The starting design is a nanobody set against a largely helical surface of a DUF3658 domain-containing protein from Paraburkholderia domus. All structures and binding effects described here are computed, and none has been measured.

Target: MKKDLEGNRSSARSFALTPSQQGIVDKLDEPALREIDAAILKNVSQDWRKVAMVVGLAMLELKNRVRGIPDVFYSQRVTVLAEQGSIEASGDLMQMQQCEVRLRSRQ

Starting nanobody: EVQLVESGGGLVQAGGSLGLSCSASGLISSIYAMGWYRQAPGKQREFVARIFSNGVINYADTVKGRFTISRDNAKNTVYLQMNSLKPEDTAVYYCSSRTRTLKEYWGQGTLVTVSS

Structure prediction before any mutation:
């Protein structure tokens, strides 16, 4: 909600959850969070793929097991995975339709 | 909310060492990363080091090999061991925590002064 007419700002905090969504996310335990991350990683390949596609596929996989989690949160998890070095990112992670990710080839 | 309290700052001679600590309290179950930033007079705040709950660590290039971040999960405390200190490391050092939704909380800062 904080990104209504403002659009993208800094990469550190460019998009936000609504208060209701924040409450849902705050209640996630570690297994549920790992499930979300695993679904994201399952859909990242050696080739560049749009973040929006990865997020959409992960949400589809989990729609009946991890309910009510918005796409913004999934994209935030992609950001975390990239910061941790689990995946490579190219482009602005805040621009889900344009940013791409792939697995690191040197593992 | 998360509250962060830094300690350990002080005056040290170049080439010396100093350890900082940061204790977290409040809604600590939502924290997935803790770290350190610093701000020298007249400059923008810059990243120093971060440790994630899964154990992954990132360092700024300017401190790699000299600084070590670590975490004591039982005490919800992160540490920054600073070795081979240089005058350009002089800054207010801020502890930060980041929640699952990338929301950040900050401490009040602790001053580190490195004299030549």
């Amino acid at each position: 909600m904080k990104k209504d007419l403002e659009g993208n700002r800094s990469s550190a905090r460019s998009f936000a959850l609504t208060p209701s969504q924040q409450g849902i996310v705050d209640k996630l335990d570690e297994p549920a969070l790992r499930e979300i991350d695993a679904a994201i990683l399952k859909n990242v390949s050696q080739d560049w793929r749009k973040v929006a596609m990865v997020v959409g596929l992960a949400m589809l996989e989990l729609k009946n097991r991890v309910r009510g989690i918005p796409d913004v949160f999934y994209s935030q998890r992609v950001t975390v995975l990239a910061e941790q070095g689990s995946i490579e990112a190219s482009g602005d992670l805040m621009q889900m339709q344009q940013c791409e990710v792939r697995l690191r080839s040197r593992q | 909310e998360v509250q962060l309290v830094e300690s350990g700052g002080g005056l040290v001679q170049a080439g010396g060492s100093l350890g900082l600590s940061c204790s977290a309290s409040g809604l600590i179950s939502s924290i997935y990363a803790m770290g350190w930033y610093r701000q020298a007079p007249g400059k923008q705040r810059e990243f120093v080091a971060r440790i994630f709950s899964n154990g992954v660590i990132n360092y700024a290039d300017t401190v790699k090999g000299r600084f070590t971040i670590s975490r004591d999960n039982a005490k919800n405390t992160v540490y920054l061991q600073m070795n081979s200190l240089k005058p350009e490391d002089t800054a207010v050092y801020y502890c930060s925590s980041r929640t699952r939704t990338l929301k950040e909380y900050w401490g009040q800062g602790t001053l580190v002064t490195v004299s030549s």

Residues are numbered sequentially along each chain, not by an antibody scheme. The binder's CDR1 touches target Val80, and its CDR2 lies against Glu83 and Gln84. CDR3 reaches Glu83 and Gln76, along with a patch formed by Leu17, Gln22, Val25, Leu28 and Phe73. This nanobody is the first baseline, and each design makes one swap in the baseline of the moment.

## Design 1: Arg100Asp

Binder Arg100, in CDR3, hydrogen-bonds to the backbone of target Leu28. What does reversing its charge do?

Prediction: Computed binding goes down, and the complex cannot be modelled reliably. Aspartate is short and cannot donate that bond, and nearby target Asp26 and Glu30 may repel it.

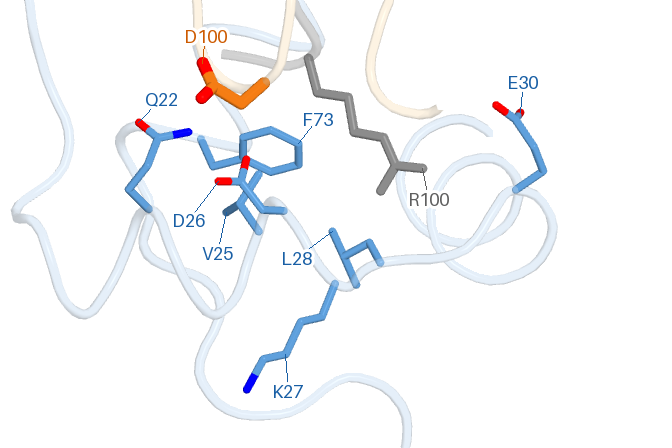
Arg100Asp laid onto the earlier pose near target Asp26, Leu28 and Glu30, with the old side chain gray, the new one orange and target residues blue. Each close-up shows one of several predicted models, with close polar atoms joined by dashes; some don't hold up in repeat predictions, and the text doesn't count them.

## Design 2: Asn54Leu

In CDR2, binder Asn54 rests against target Gln84 and hydrogen-bonds to it. How does leucine compare?

Prediction: The swap is expected to hurt, and the binder's placement becomes uncertain. Leucine is similar in size but has no amide, so the polar pairing probably matters.

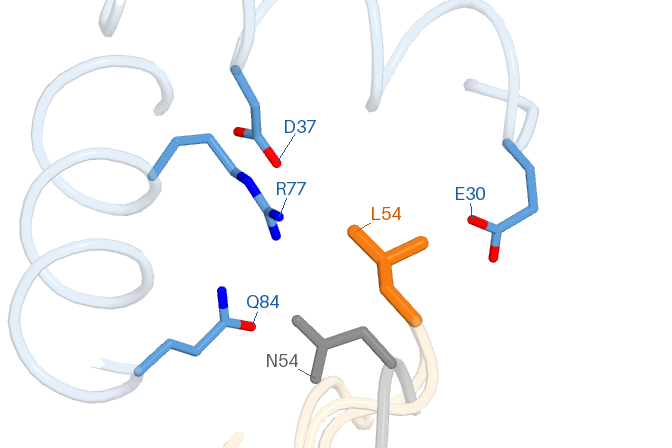
Asn54Leu with target Arg77 and Gln84.

## Design 3: Arg100Met

Can methionine, long but uncharged, replace binder Arg100 and its bond to the target's Leu28 backbone?

Prediction: This design comes out behind in the prediction, with no dependable pose. Length alone seems insufficient without arginine's charge and hydrogen-bond donors.

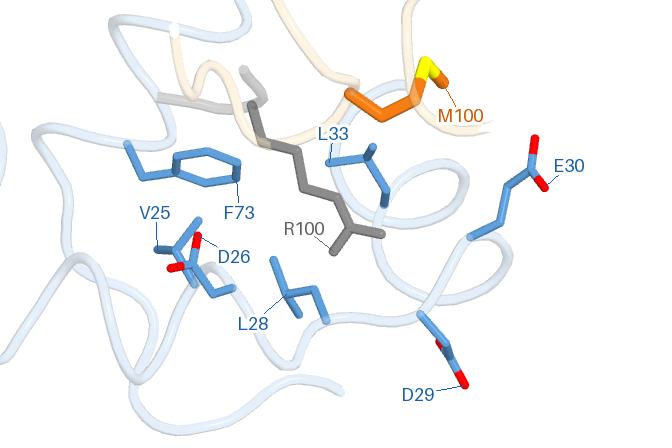
Arg100Met with target Val25, Leu28 and Leu33.

## Design 4: Arg98Tyr

Binder Arg98, in CDR3, forms a salt bridge with target Glu83. What happens with tyrosine there?

Prediction: Predicted affinity is lower, and no trustworthy arrangement emerges. A neutral hydroxyl is likely a poor substitute for a positive charge facing glutamate.

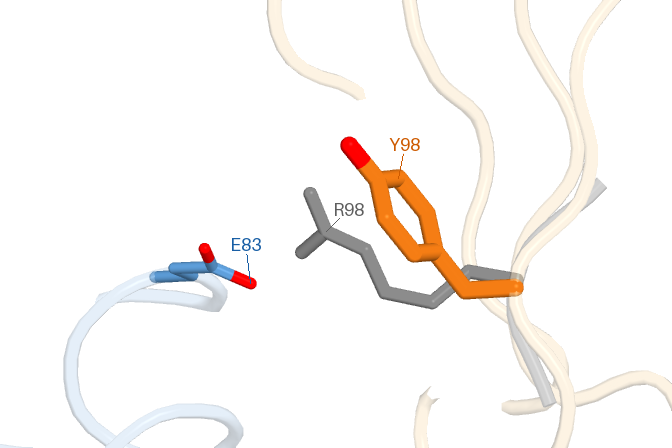
Arg98Tyr laid onto the earlier pose beside target Glu83.

## Design 5: Arg98Trp

How does tryptophan fare in place of binder Arg98, the partner of target Glu83?

Prediction: It is expected to reduce affinity, again leaving the pose unresolved. Both aromatic swaps remove the charge, which suggests that ring surface cannot repay the lost salt bridge.

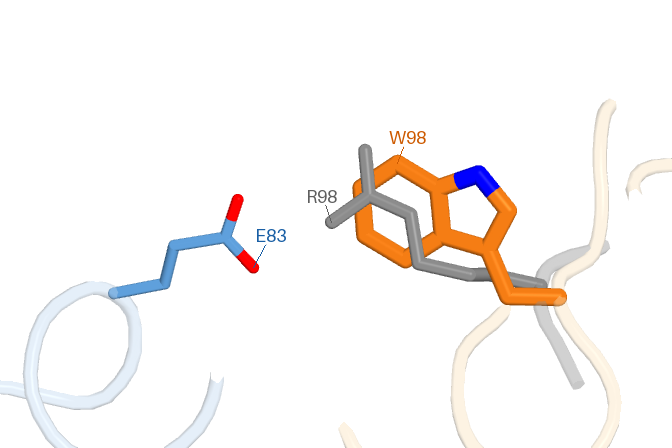
Arg98Trp laid onto the earlier pose beside target Glu83.

## Design 6: Val56Thr

Binder Val56, in CDR2, leans on target Gln84. What follows when threonine turns one methyl group into a hydroxyl?

Prediction: Computed binding falls, and the model gives no reliable placement. The shape hardly changes, so this contact may prefer a nonpolar surface.

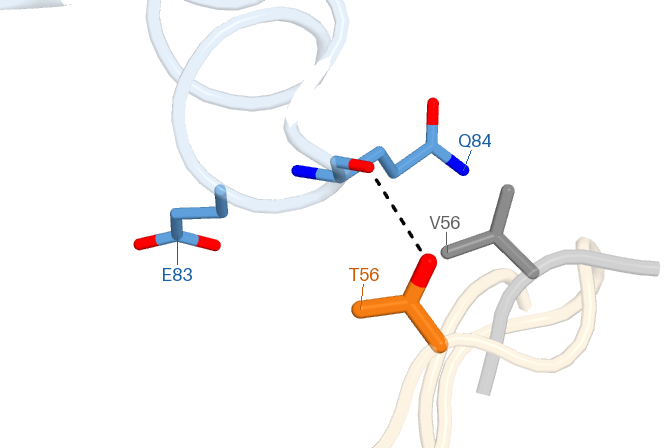
Val56Thr with target Glu83 and Gln84.

## Design 7: Tyr32Asp

The ring of binder Tyr32, in CDR1, lies against target Val80. What does a small, acidic aspartate do here?

Prediction: Predicted affinity is much higher, and this design becomes the baseline. Asp32 only grazes Val80 and Gln84, but the binder shifts. Its Phe52 now meets Val80, and its Thr101 gains hydrogen bonds to target Gln22 (through the backbone) and Asp26. Removing the ring plausibly lets the loops settle better.

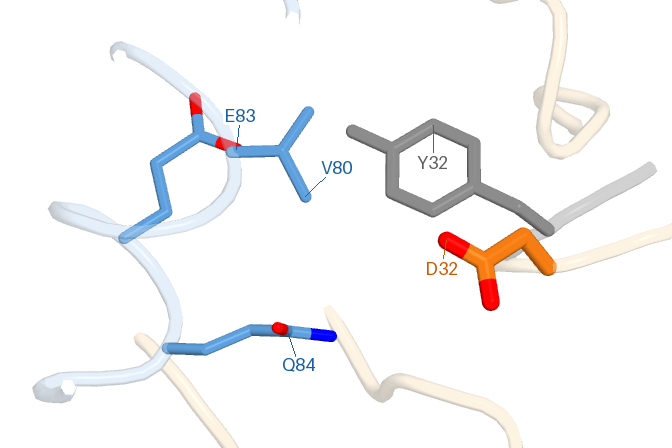
Tyr32Asp with target Val80, Glu83 and Gln84.

## Design 8: Arg100Tyr

Binder Arg100 now touches target Glu30 and Leu33 and forms salt bridges with Glu30 and Asp37. It also has a backbone hydrogen bond to Arg77, whose like charge sits close. How does tyrosine compare?

Prediction: The swap is expected to hurt. Only the backbone bond survives, and binder Thr101 loses target Leu33. Two lost salt bridges probably outweigh any relief from repulsion.

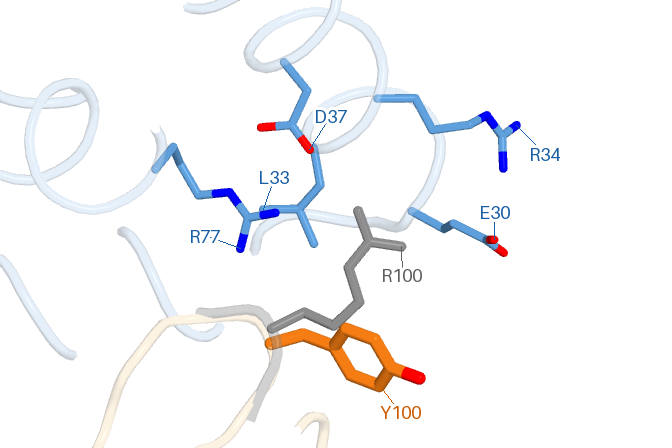
Arg100Tyr with target Glu30, Leu33, Asp37 and Arg77.

## Design 9: Arg98Tyr

Binder Arg98 still pairs with target Glu83 in the shifted pose. What does tyrosine do with Asp32 present?

Prediction: Computed binding drops sharply, and the binder cannot be placed with confidence. The salt bridge appears to anchor both poses.

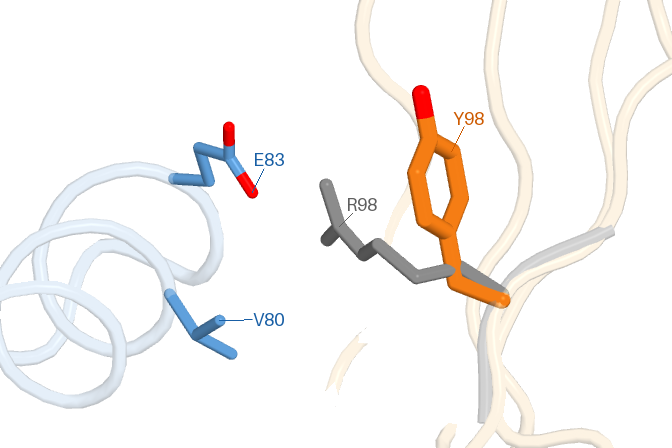
Arg98Tyr laid onto the earlier pose near target Val80 and Glu83.

## Design 10: Thr101Ser

Binder Thr101, in CDR3, touches target Val25, Asp26 and Leu33, and hydrogen-bonds to Asp26 and, through the backbone, Gln22. What does serine, one methyl smaller, change?

Prediction: The swap is expected to enhance affinity and is carried forward. The pose moves again, with Ser101 touching Gln22 and bonding to Asp26 through both side chain and backbone.

Binder Asp32 gains a salt bridge with target Arg77, while Asn54 bonds to Gln84 and Arg100 to the Leu28 backbone. These gains seem to outweigh the packing lost between Arg100 and target Glu30, and between binder Leu102 and target Phe73 and Val80.

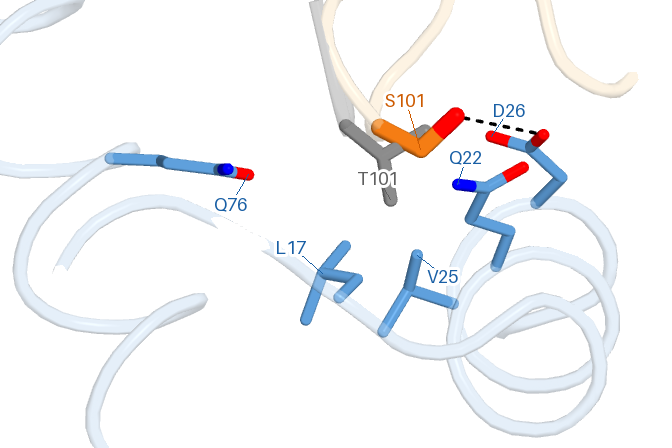
Thr101Ser near target Gln22, Val25 and Asp26, with the old binder laid onto the new pose.

## Design 11: Ser53Tyr

Binder Ser53, in CDR2, has no steady contact with the target. What happens when it becomes tyrosine?

Prediction: This design comes out ahead in the prediction and is the new baseline. Tyr53 lies against target Glu30, Leu33 and Arg34 and hydrogen-bonds to Asp37. A ring with a polar tip likely suits this mixed surface, which serine seems too short to reach.

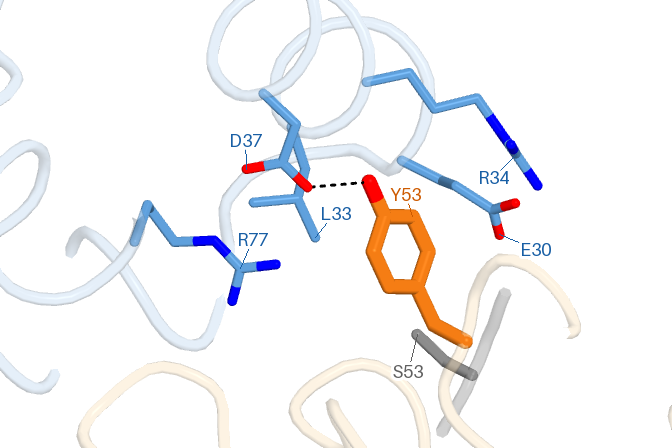
Ser53Tyr with target Glu30, Leu33, Arg34 and Asp37.

## Design 12: Arg100Tyr

Binder Arg100 now lies along target Val25, Leu33 and Phe73, with a backbone hydrogen bond to Asp26 and a bond to the Leu28 backbone. How does tyrosine fare in this setting?

Prediction: Predicted affinity is lower. Tyr100 keeps Leu33 and Phe73 and gains a backbone bond to Arg77, but both earlier bonds go. So does a salt bridge between binder Arg50 and target Glu83. The site seems to favor arginine's flexible stem and donor-rich tip together.

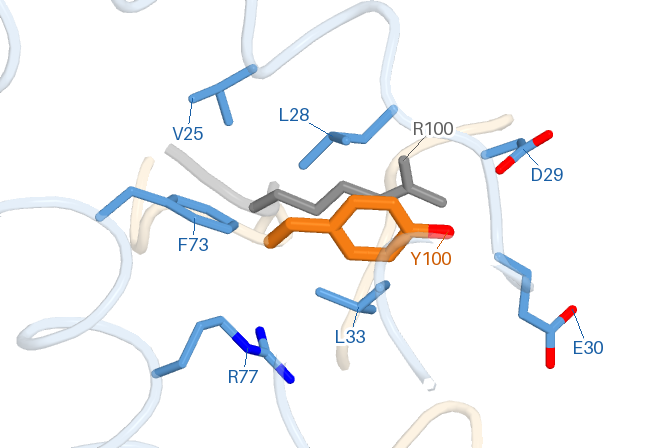
Arg100Tyr with target Val25, Leu28, Leu33 and Phe73.

## Design 13: Phe52Met

Binder Phe52, in CDR2, covers target Val80, Glu83 and Gln84. What is the effect of a flexible methionine?

Prediction: The design falls far behind in the prediction. Met52 keeps Glu83 and Gln84 but loses Val80, and the salt bridges of binder Asp32 and Arg50 disappear. The rigid ring may brace the contacts around it.

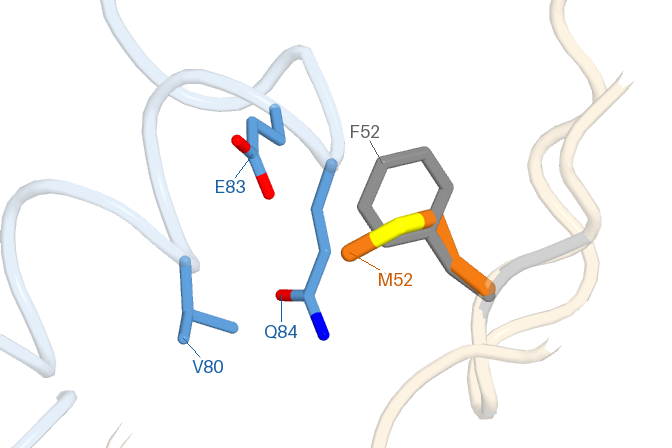
Phe52Met near target Val80, Glu83 and Gln84, with the old binder laid onto the new pose.

## Design 14: Ser101Asn

Binder Ser101 touches target Gln22 and bonds twice to Asp26. How does asparagine compare?

Prediction: It is expected to reduce affinity. Asn101 bonds to Gln22 and meets Leu17, Val25 and Phe73, but leaves Asp26, as do binder Ser30 and Thr99. The Arg50 salt bridge also goes. An amide may be a poor match for these mostly nonpolar neighbors.

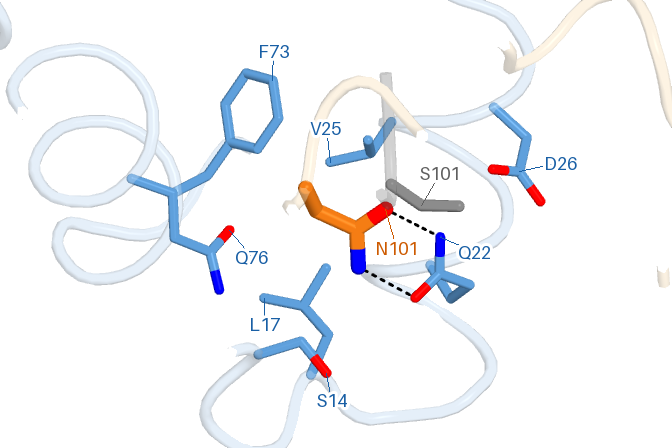
Ser101Asn with target Leu17, Gln22, Val25, Asp26 and Phe73.

## Design 15: Ser101Leu

What if leucine replaces binder Ser101, with its Gln22 contact and two bonds to target Asp26?

Prediction: Computed binding is about the same, so serine stays. Leu101 rests against Gln22 and Val25, and binder Arg100 gains contacts with target Leu28 and the Val25 backbone. These may offset several lost bonds to Asp26, so small size is apparently not essential here.

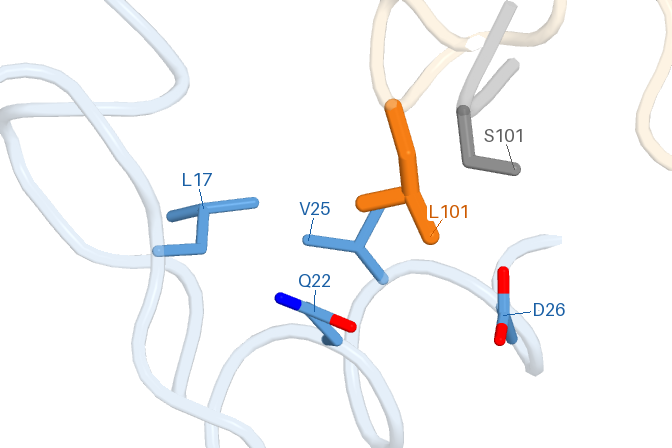
Ser101Leu with target Gln22, Val25 and Asp26.

## Design 16: Ser30Tyr

Binder Ser30, in CDR1, sits against target Asp26. What does a bulky tyrosine do there?

Prediction: The swap is expected to hurt badly. Tyr30 still touches Asp26, but binder Arg50, Phe52 and Asn58 all lose target Glu83. The extra bulk may tilt CDR2 away from that residue.

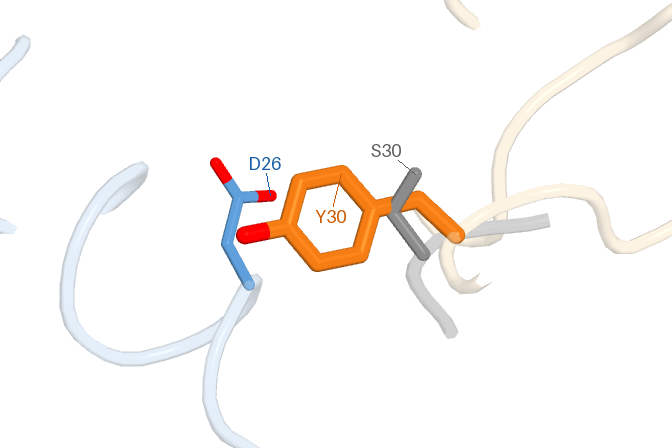
Ser30Tyr beside target Asp26.

## Design 17: Val56Ile

Binder Val56 still leans on target Gln84. What does isoleucine's extra carbon bring?

Prediction: Computed binding goes down. Ile56 keeps the contact, but the Arg50 salt bridge is lost, and CDR3 trades two bonds to target Asp26 for others. The local contact does not explain this, though the threonine result also points to a narrow preference for valine.

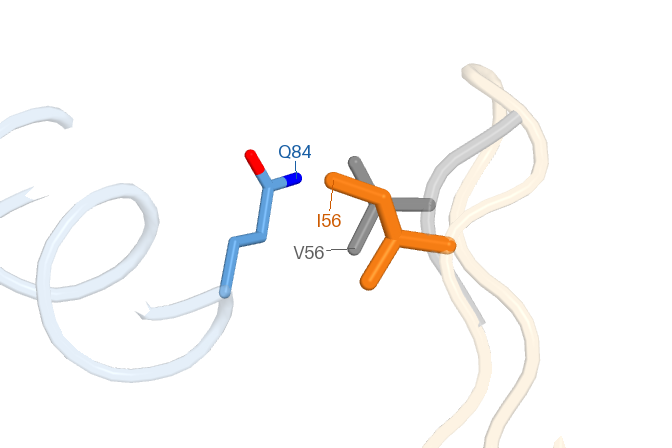
Val56Ile beside target Gln84.

## Design 18: Ser30Asn

How does asparagine, a modest step up in size, do in place of binder Ser30 against target Asp26?

Prediction: Predicted affinity is lower. Asn30 keeps the contact, but the Arg50 salt bridge breaks, and binder Tyr53 gives up target Leu33 and Asp37 for a bond to Glu30. Both larger residues tried at position 30 disturb CDR2, suggesting limited room.

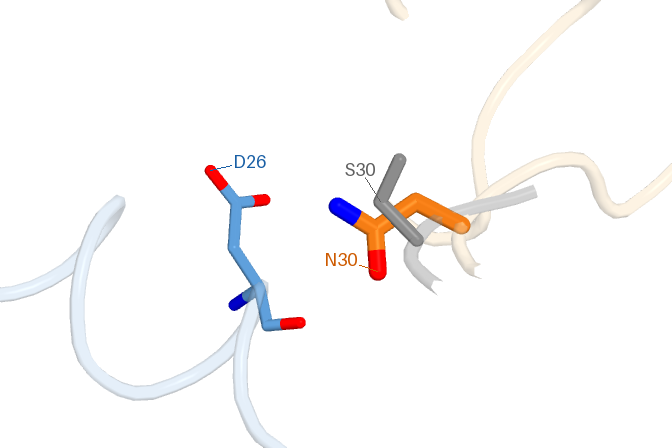
Ser30Asn beside target Asp26.

## What the predictions favor

The best design overall is Design 11, which carries Tyr32Asp, Thr101Ser and Ser53Tyr. Its predicted affinity is far higher than the starting nanobody's, and its interface is modelled with confidence.

Final nanobody: EVQLVESGGGLVQAGGSLGLSCSASGLISSIDAMGWYRQAPGKQREFVARIFYNGVINYADTVKGRFTISRDNAKNTVYLQMNSLKPEDTAVYYCSSRTRSLKEYWGQGTLVTVSS

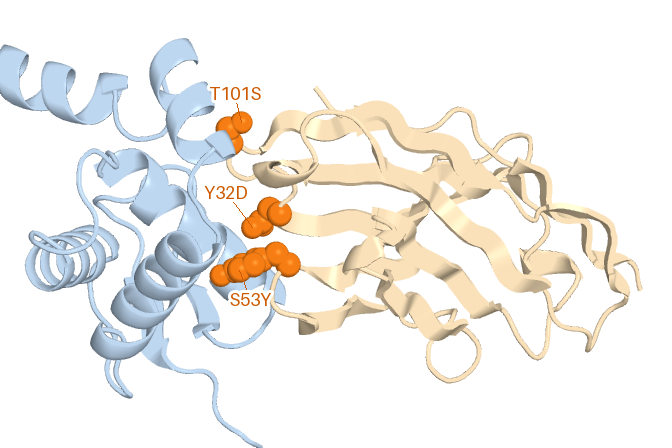
The whole final complex, with the target pale blue, the binder pale orange and the side chains that differ from the start as orange spheres.

Around target Val80, Glu83 and Gln84, the predictions favor Phe52 as an aromatic cover, Asn54 as a hydrogen-bond partner and Val56 as a compact nonpolar contact. Arg98 and Arg50 supply positive charge to Glu83. Arg50 was never swapped, but its salt bridge vanishes in every design that falls behind the final baseline.

Elsewhere, binder position 32 does better with a small acid, which ends up paired with target Arg77. Position 53 suits a tyrosine that spans Leu33 and reaches Asp37. Position 100 favors arginine, with its stem against Val25, Leu33 and Phe73 and a bond to the Leu28 backbone. Position 101 accepts either serine bonding to Asp26 or leucine touching Val25.

The predictions argue against replacing Arg98 or Arg100, enlarging Ser30, removing the ring of Phe52 or the amide of Asn54, putting asparagine at 101, or making Val56 larger or more polar.